Scientist: Our nanobody covers a patch of loops and strands, mixing hydrophobic and polar side chains, on a DUF4377 domain-containing protein from Alistipes.

The target is: MKRILILCSTLIALAFASCARDEERVELWTVASEMGIAHGVFNLQPALMIRTDESAAWRPMFDNIEGFTYEPGYEYRIRVRINPVAEPMADAPSSKYALVELYEKRPASSNIPTEYYPEFTMEVGPSFSHVDGVDYLSVRLPDYGVVTEWQPWPWPIDGFDYEEGHIYRLRIGTSVTPAPEEPGRFVVKYTMLELLDVTDAQL

The starting binder is: QVQLVESGGGLVQSGDSLRLSCTASGRLSSIYPLGWYRQAPGKRRELVADIFFETFIFYADSVKGRFTISRDNTKDTVYLQMNSLKPEDTAVYYCNAFDVREQKNYWGKGTQVTVSS

The two are predicted to dock like this:
């Protein structure tokens, strides 16, 4: 809200007119043909993968782009308006993004780096964790230092058939898939890539 | 629907400490990951810290050893203790709760933290 240093006014200090102002701007973005997966370790989320030129690294974008409908399998070139939020207390994040122009949509494979599709080892314990009236798999995540206490795991693991009484070690992969009942929304899918070990738990 | 309200931001000097709090208006499931994000002027929002339950914690490299995240599920509250603050920590800090079933984020309104040299 303080624009006193950069005002477009006729004041003699006009040399700084744009420095401290939040200004509407338009950027040119390339959107990858595949979504990536990012955020922290335990709140993995699908992200559009964006870059500003052909030599730049792909970066995840988590904010909604108003007016943009994403379809996997296509690389897009778009103009995006970036507007500061007038009342940041009402919105998060502090900026809004809107599609100005979609000027290219072509079939492509963008070769998103594999770091955006995490793989990790999971240990699955011999009994469910009961939380808020619901049973969850009990897991440890050695790659992330979760090695002592079993923690509930709230997501399905595709390809894994759990039976109580065993301790499992799994290799888990991640991918992005359409949400089953919400067209246009995407979710992270967890898949057992490999059953590494099964041991009987001593009762 | 969950509403998150942050508090504890303010103007401080380099080297000072602040404690941010974020309280949910409804009950948070104990299985929801909670987190703190920040956005400096002209920058994209970045993760500061995540907590899953009480023991699965992640910190951004820029804050490791200085910031501590914790949660109190009986109060539906997540905290960020920020020690040894630096001018580059200046940002709006946002609370996040992640609905694991819907895979949807809930965001707070943000609280300004300003660190002067």
């Amino acid at each position: 809200m303080k624009r006193i240093l950069i005002l477009c006014s006729t004041l003699i200090a006009l040399a700084f007119a744009s420095c401290a102002r939040d200004e509407e701007r338009v950027e040119l973005w390339t959107v990858a043909s595949e979504m990536g997966i990012a955020h922290g370790v335990f709140n993995l989320q699908p992200a559009l993968m964006i870059r500003t030129d052909e030599s730049a690294a792909w970066r995840p974008m988590f904010d909604n782009i108003e007016g943009f409908t994403y379809e996997p399998g296509y690389e897009y070139r778009i103009r995006v308006r970036i507007n500061p939020v007038a009342e940041p207390m009402a919105d998060a994040p502090s900026s809004k993004y809107a599609l100005v122009e979609l000027y290219e949509k072509r079939p492509a494979s963008s070769n998103i780096p594999t770091e955006y599709y995490p793989e990790f080892t999971m240990e699955v314990g011999p009994s469910f964790s009961h939380v808020d009236g619901v049973d969850y798999l009990s897991v440890r995540l050695p790659d992330y230092g979760v090695v002592t206490e079993w923690q509930p795991w709230p997501w399905p693991i595709d390809g894994f058939d759990y039976e109580e009484g065993h301790i499992y070690r799994l290799r888990i992969g991640t991918s992005v898939t359409p949400a089953p009942e919400e067209p246009g929304r995407f979710v992270v899918k967890y898949t057992m890539l490999e059953l590494l070990d099964v041991t009987d738990a001593q009762l | 629907q969950v509403q998150l309200v942050e508090s504890g931001g303010g103007l401080v000097q380099s080297g000072d400490s602040l404690r941010l709090s974020c309280t949910a208006s409804g009950r948070l499931s104990s299985i929801y990951p909670l987190g703190w994000y920040r956005q400096a002027p002209g920058k994209r929002r970045e993760l500061v810290a995540d907590i899953f339950f009480e023991t699965f914690i992640f910190y951004a490299d820029s804050v490791k050893g200085r910031f501590t995240i914790s949660r109190d599920n009986t109060k539906d509250t997540v905290y960020l203790q920020m020690n040894s603050l630096k001018p580059e920590d200046t940002a709006v800090y946002y609370c996040n709760a992640f609905d694991v079933r819907e895979q949807k984020n809930y965001w707070g309104k943000g609280t300004q933290v300003t660190v002067s040299s």

Colleague: Residues are numbered sequentially along each chain, with no antibody numbering scheme. None of these binders has been made or assayed, so every structure and outcome is a prediction.

Scientist: What does F98Y/R101M do in the binder's CDR3?

Colleague: It comes out level in the prediction, so the parent sequence stays. Tyr98 keeps phenylalanine's packing on target Asn43 and Trp155 and adds Gln45, suggesting room for a hydroxyl. Arg101 has no stable contact, and methionine only grazes target Tyr136.

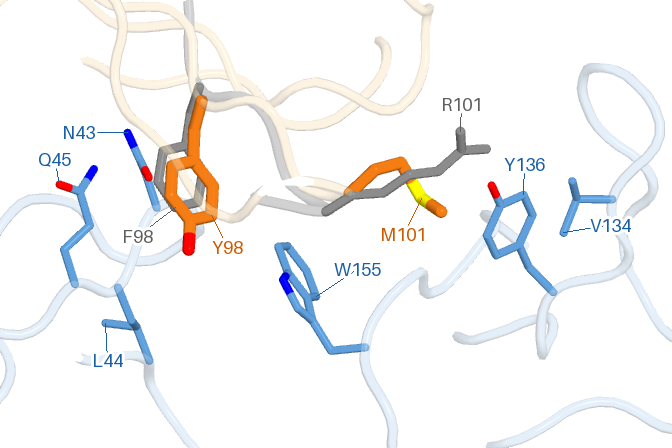
F98Y/R101M near target Asn43, Gln45, Tyr136 and Trp155, with old side chains gray, new ones orange and target residues blue. These views use one predicted model apiece and draw its polar contacts as dashes; the discussion ignores those that don't recur across predictions.

Scientist: And S29N/F52Y, in CDR1 and CDR2?

Colleague: That variant comes out behind, with no reliable pose. In the parent sequence, Ser29 hydrogen-bonds to target Asp132, and Phe52 lies against target Phe42 and Pro154. A hydroxyl may suit that nonpolar spot poorly, but either substitution could be responsible.

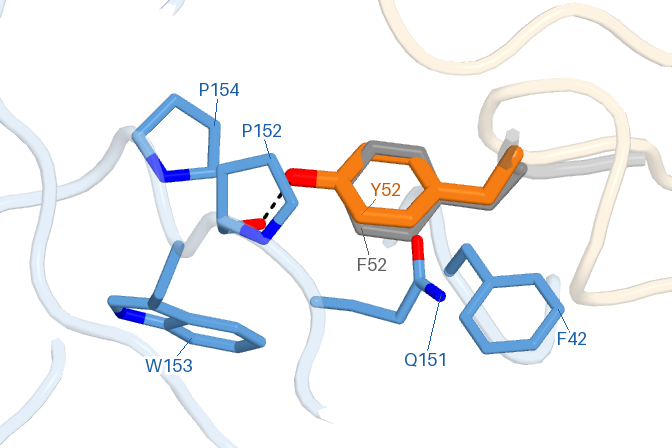
F52Y beside target Phe42 and Pro154.

Scientist: How about F52K/F98I?

Colleague: Behind as well, and the model cannot place it with confidence. Lysine would bring a charge between target Phe42 and Pro154, while isoleucine removes the ring that meets target Trp155.

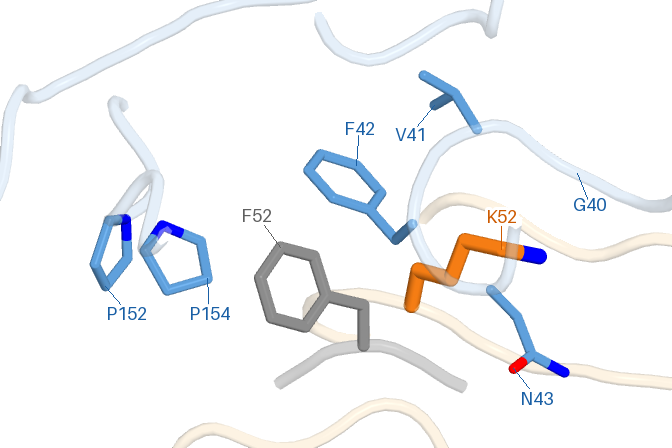
F52K with target Phe42 and Pro154.

Scientist: What about F53I/F58V, both in CDR2?

Colleague: This pair comes out ahead in the prediction and becomes the parent sequence. Ile53 keeps target Pro152 but loses Gln151, and Val58 trades packing on target Val41 for a brush with Phe42. The pose shifts: binder Phe98 gains target Phe42 and Leu44, while binder Tyr37 leaves target His39. The new fit may matter more than either side chain's own contacts.

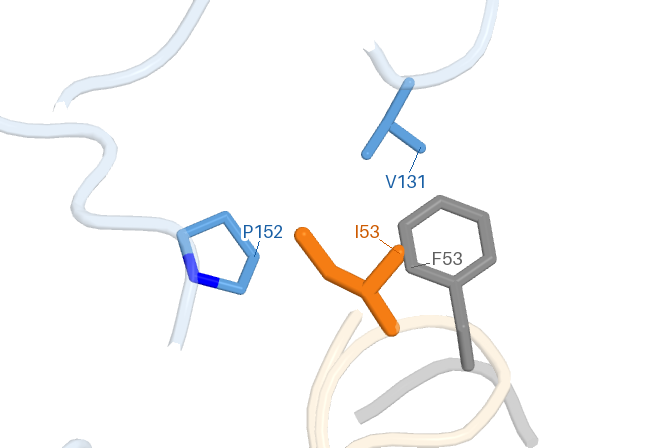
F53I near target Val131 and Pro152, with the old binder laid onto the new pose.

Scientist: Where does V100A/Y106Q in CDR3 land?

Colleague: Behind the parent sequence, without a dependable pose. Val100 packs against target Pro154 and Trp155, and alanine would cover less of those rings. Tyr106 hardly reaches target Asp91, so I suspect the valine matters more.

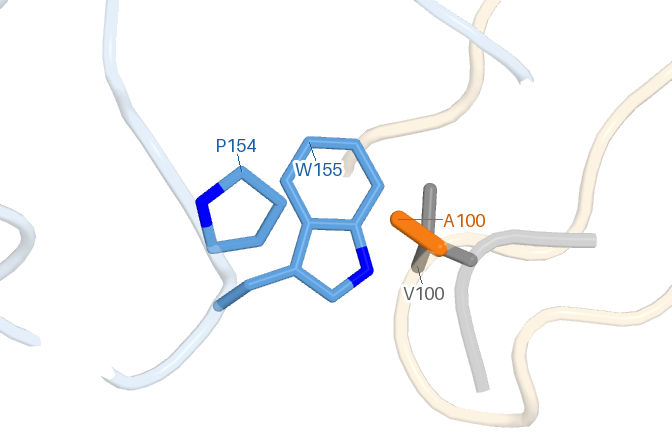
V100A beside target Pro154 and Trp155.

Scientist: And E54G/T55S in CDR2?

Colleague: The prediction puts it behind. Glycine skims target Gln151 where glutamate has no lasting contact, and serine loses threonine's faint touch on target Glu149. The binder moves, breaking its Asn96 hydrogen bond to target Asn43. Glycine might loosen the loop, but the local contacts explain little.

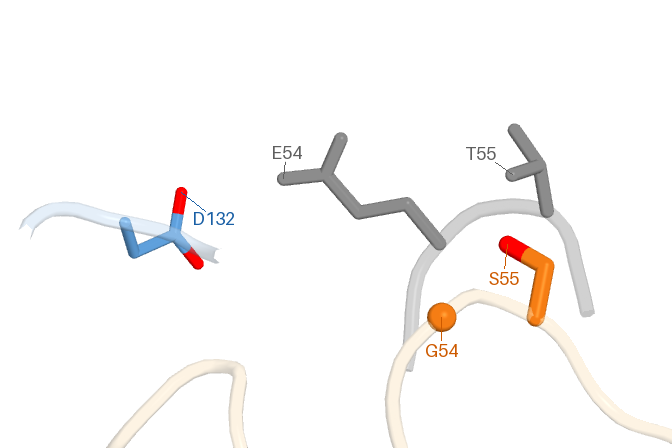
E54G/T55S, shown with target Asp132.

Scientist: What happens with F56N/N105E, in CDR2 and CDR3?

Colleague: It comes out far behind, and no convincing pose emerges. Binder Phe56 rests on target Gln151, while binder Asn105 hydrogen-bonds to target Asn43 and Gln45. Glutamate is longer, charged and has no side-chain hydrogen to donate, which could upset that network, though the lost ring may also count.

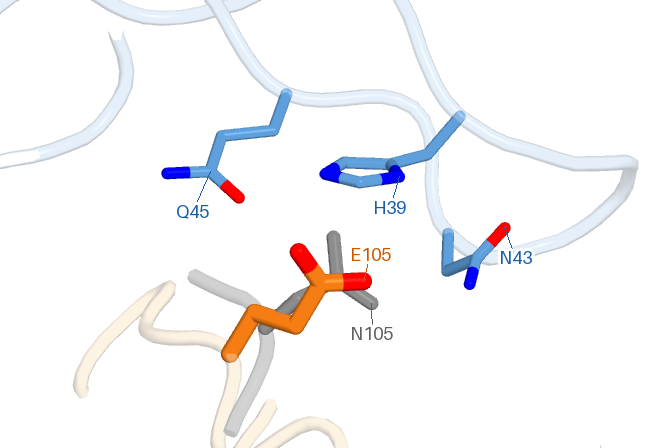
N105E near target His39, Asn43 and Gln45, with the variant laid onto the earlier design's pose.

Scientist: How does F56L/F98V compare?

Colleague: It comes out behind. In a shifted pose, Leu56 adds target Phe42 and Val147 to Gln151. However, Val98 keeps only target Asn43, giving up Phe42, Leu44 and Trp155. Valine is probably too short to span them.

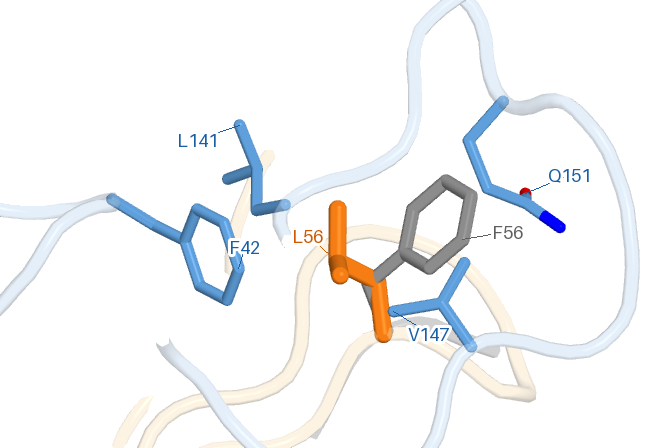
F56L among target Phe42, Leu141, Val147 and Gln151, with the old binder laid onto the new pose.

Scientist: And F52L/F56V?

Colleague: This one is predicted far behind, with its pose uncertain. It removes two CDR2 rings together, one on target Phe42 and Pro154, the other on target Gln151. The pairing cannot tell us which loss matters.

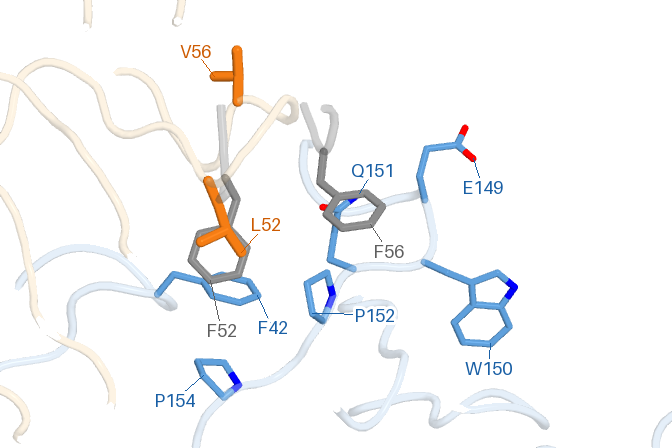
F52L/F56V near target Phe42, Gln151 and Pro154.

Scientist: What comes of F56M/F98L?

Colleague: The variant falls behind. As the binder shifts, Met56 leaves target Gln151 for Phe42, Leu141 and Val147. Leu98 only skims the target residues that phenylalanine packs against, suggesting that hydrophobicity alone cannot replace a broad ring there.

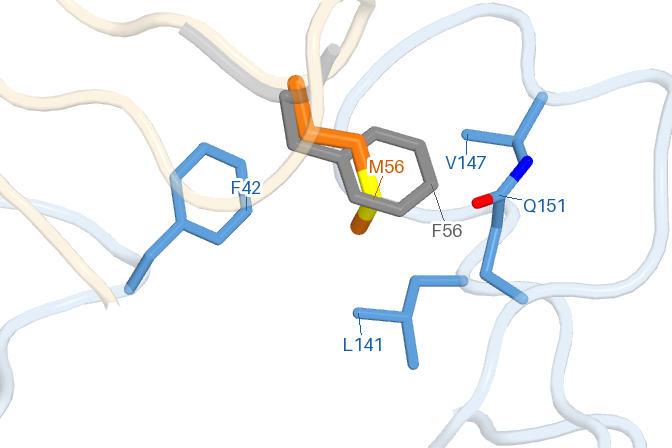
F56M among target Phe42, Leu141, Val147 and Gln151, with the old binder laid onto the new pose.

Scientist: What about P33V/F56A, in CDR1 and CDR2?

Colleague: It also ends up behind. Val33 meets target Phe42 more fully than proline, and Ala56 touches both that ring and target Gln151. Yet the pose changes, and binder Phe98 loses target Phe42, Leu44 and Trp155, which may outweigh the local gains.

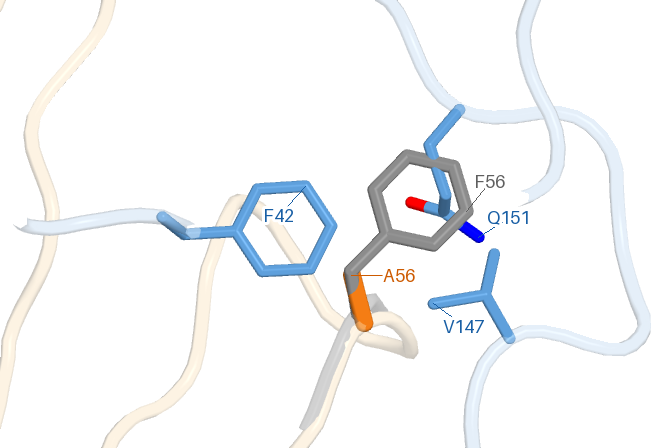
F56A near target Phe42, Val147 and Gln151, with the old binder laid onto the new pose.

Scientist: How does F52V/F56Y fare?

Colleague: Far behind in the prediction, with no trustworthy pose. Valine may not bridge target Phe42 and Pro154 as Phe52 does, and Tyr56 needs room for a hydroxyl near target Gln151. Both explanations are guesses.

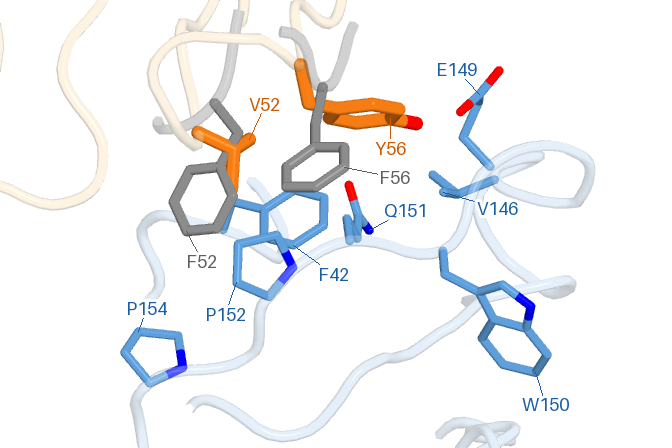
F52V/F56Y with target Phe42, Gln151 and Pro154.

Scientist: And I53F/K104Y, in CDR2 and CDR3?

Colleague: It comes out ahead, and both substitutions enter the parent sequence. The restored Phe53 reaches target Val131 as well as Pro152, plausibly covering more nonpolar surface. Tyr104, like lysine, just grazes target Gln45. Framework Arg44 gains a salt bridge to target Glu115, although binder Glu102 now sits near the like-charged target Glu182.

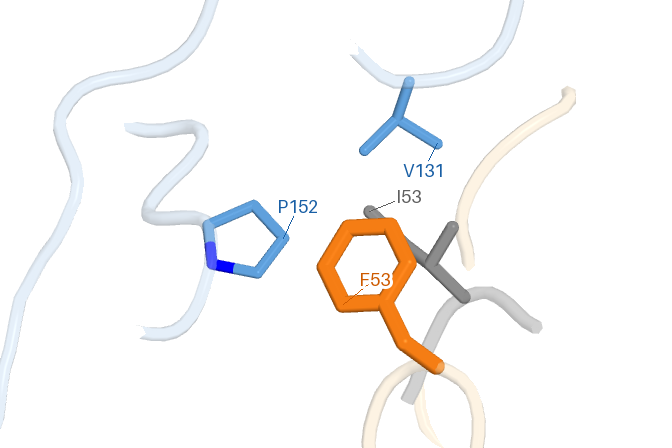
I53F beside target Val131 and Pro152.

Scientist: What does I57F/N105Q do?

Colleague: The prediction leaves it far behind and unreliably placed. Ile57 in CDR2 has no persistent target contact, though a ring could disturb its loop. Glutamine keeps Asn105's amide but adds a carbon, perhaps overshooting target Asn43 and Gln45.

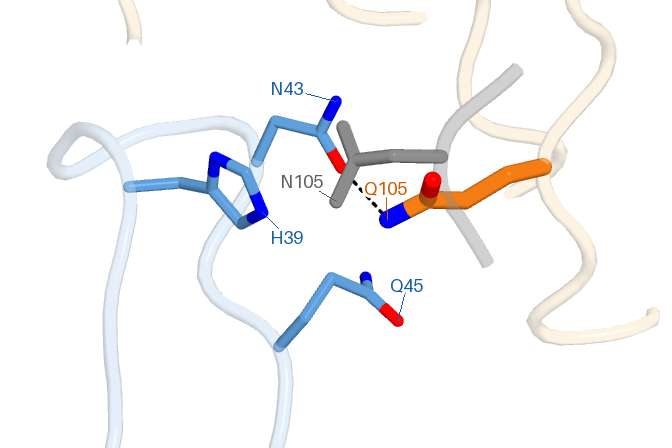
N105Q near target His39, Asn43 and Gln45.

Scientist: How about P33V/N105G?

Colleague: That comes out behind. Val33 packs on target Phe42 just as proline does. Gly105 retains the backbone hydrogen bond to target Gln45 but has no side chain to bond with it or Asn43. Binder Phe98 also loses target Trp155.

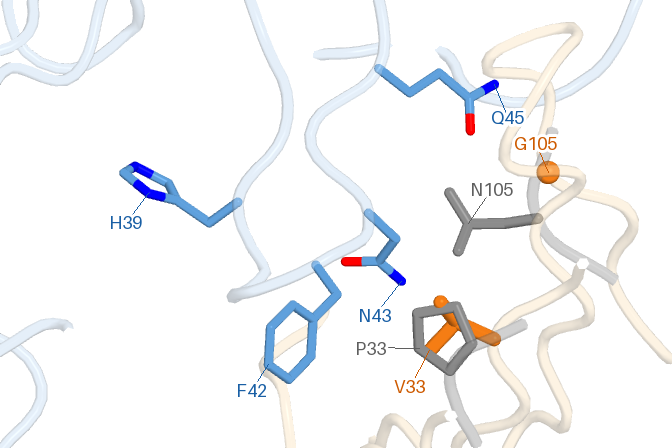
P33V/N105G with target Phe42, Asn43 and Gln45.

Scientist: And F52L/N105S?

Colleague: It comes out far ahead in the prediction and is carried forward. Leu52 keeps target Phe42 and Pro154 and adds Trp155. Ser105 gives up target Asn43 but holds Gln45 through both backbone and side chain. Binder Asp50 also gains a hydrogen bond to the backbone of target Val41. Smaller side chains may let the surfaces settle together, though neither substitution can be credited alone. Leucine's success here casts suspicion on F56V in the earlier F52L/F56V, but the parent sequences differ.

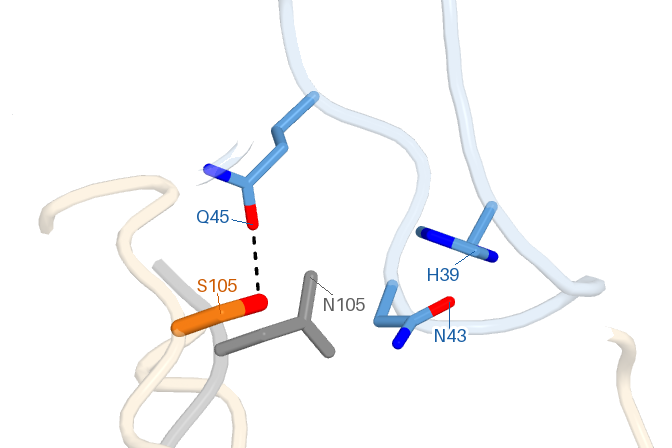
N105S near target His39, Asn43 and Gln45.

Scientist: Which design is best overall?

Colleague: That one, which is predicted far ahead of the start and has a confidently modelled interface. It carries F52L/F58V/K104Y/N105S: QVQLVESGGGLVQSGDSLRLSCTASGRLSSIYPLGWYRQAPGKRRELVADILFETFIVYADSVKGRFTISRDNTKDTVYLQMNSLKPEDTAVYYCNAFDVREQYSYWGKGTQVTVSS

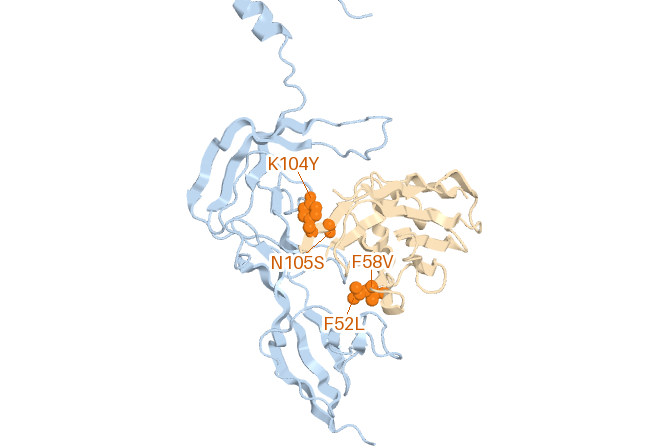
The final complex, with the target pale blue, the binder pale orange and side chains that differ from the start as orange spheres.

Scientist: So what does this target want from a binder?

Colleague: The predictions favor nonpolar cover around target Phe42 and the stretch from Pro152 to Trp155. On the binder, that means leucine at 52, phenylalanine at 53, valine at 58 and 100, and an aromatic ring at 98. They also favor binder Phe56, which finally packs among target Phe42, Leu141, Val146 and Trp153; every variant replacing it falls behind.

Alongside that packing, they favor a small hydrogen-bonding residue at binder position 105 facing target Gln45, with binder Tyr37, Asp50 and Asn96 bonding to the target loop from Gly40 to Asn43. Since substitutions come in pairs, the cautions are tentative: avoid polar or charged groups at binder position 52, aliphatic residues at 98, and glycine or longer side chains at 105.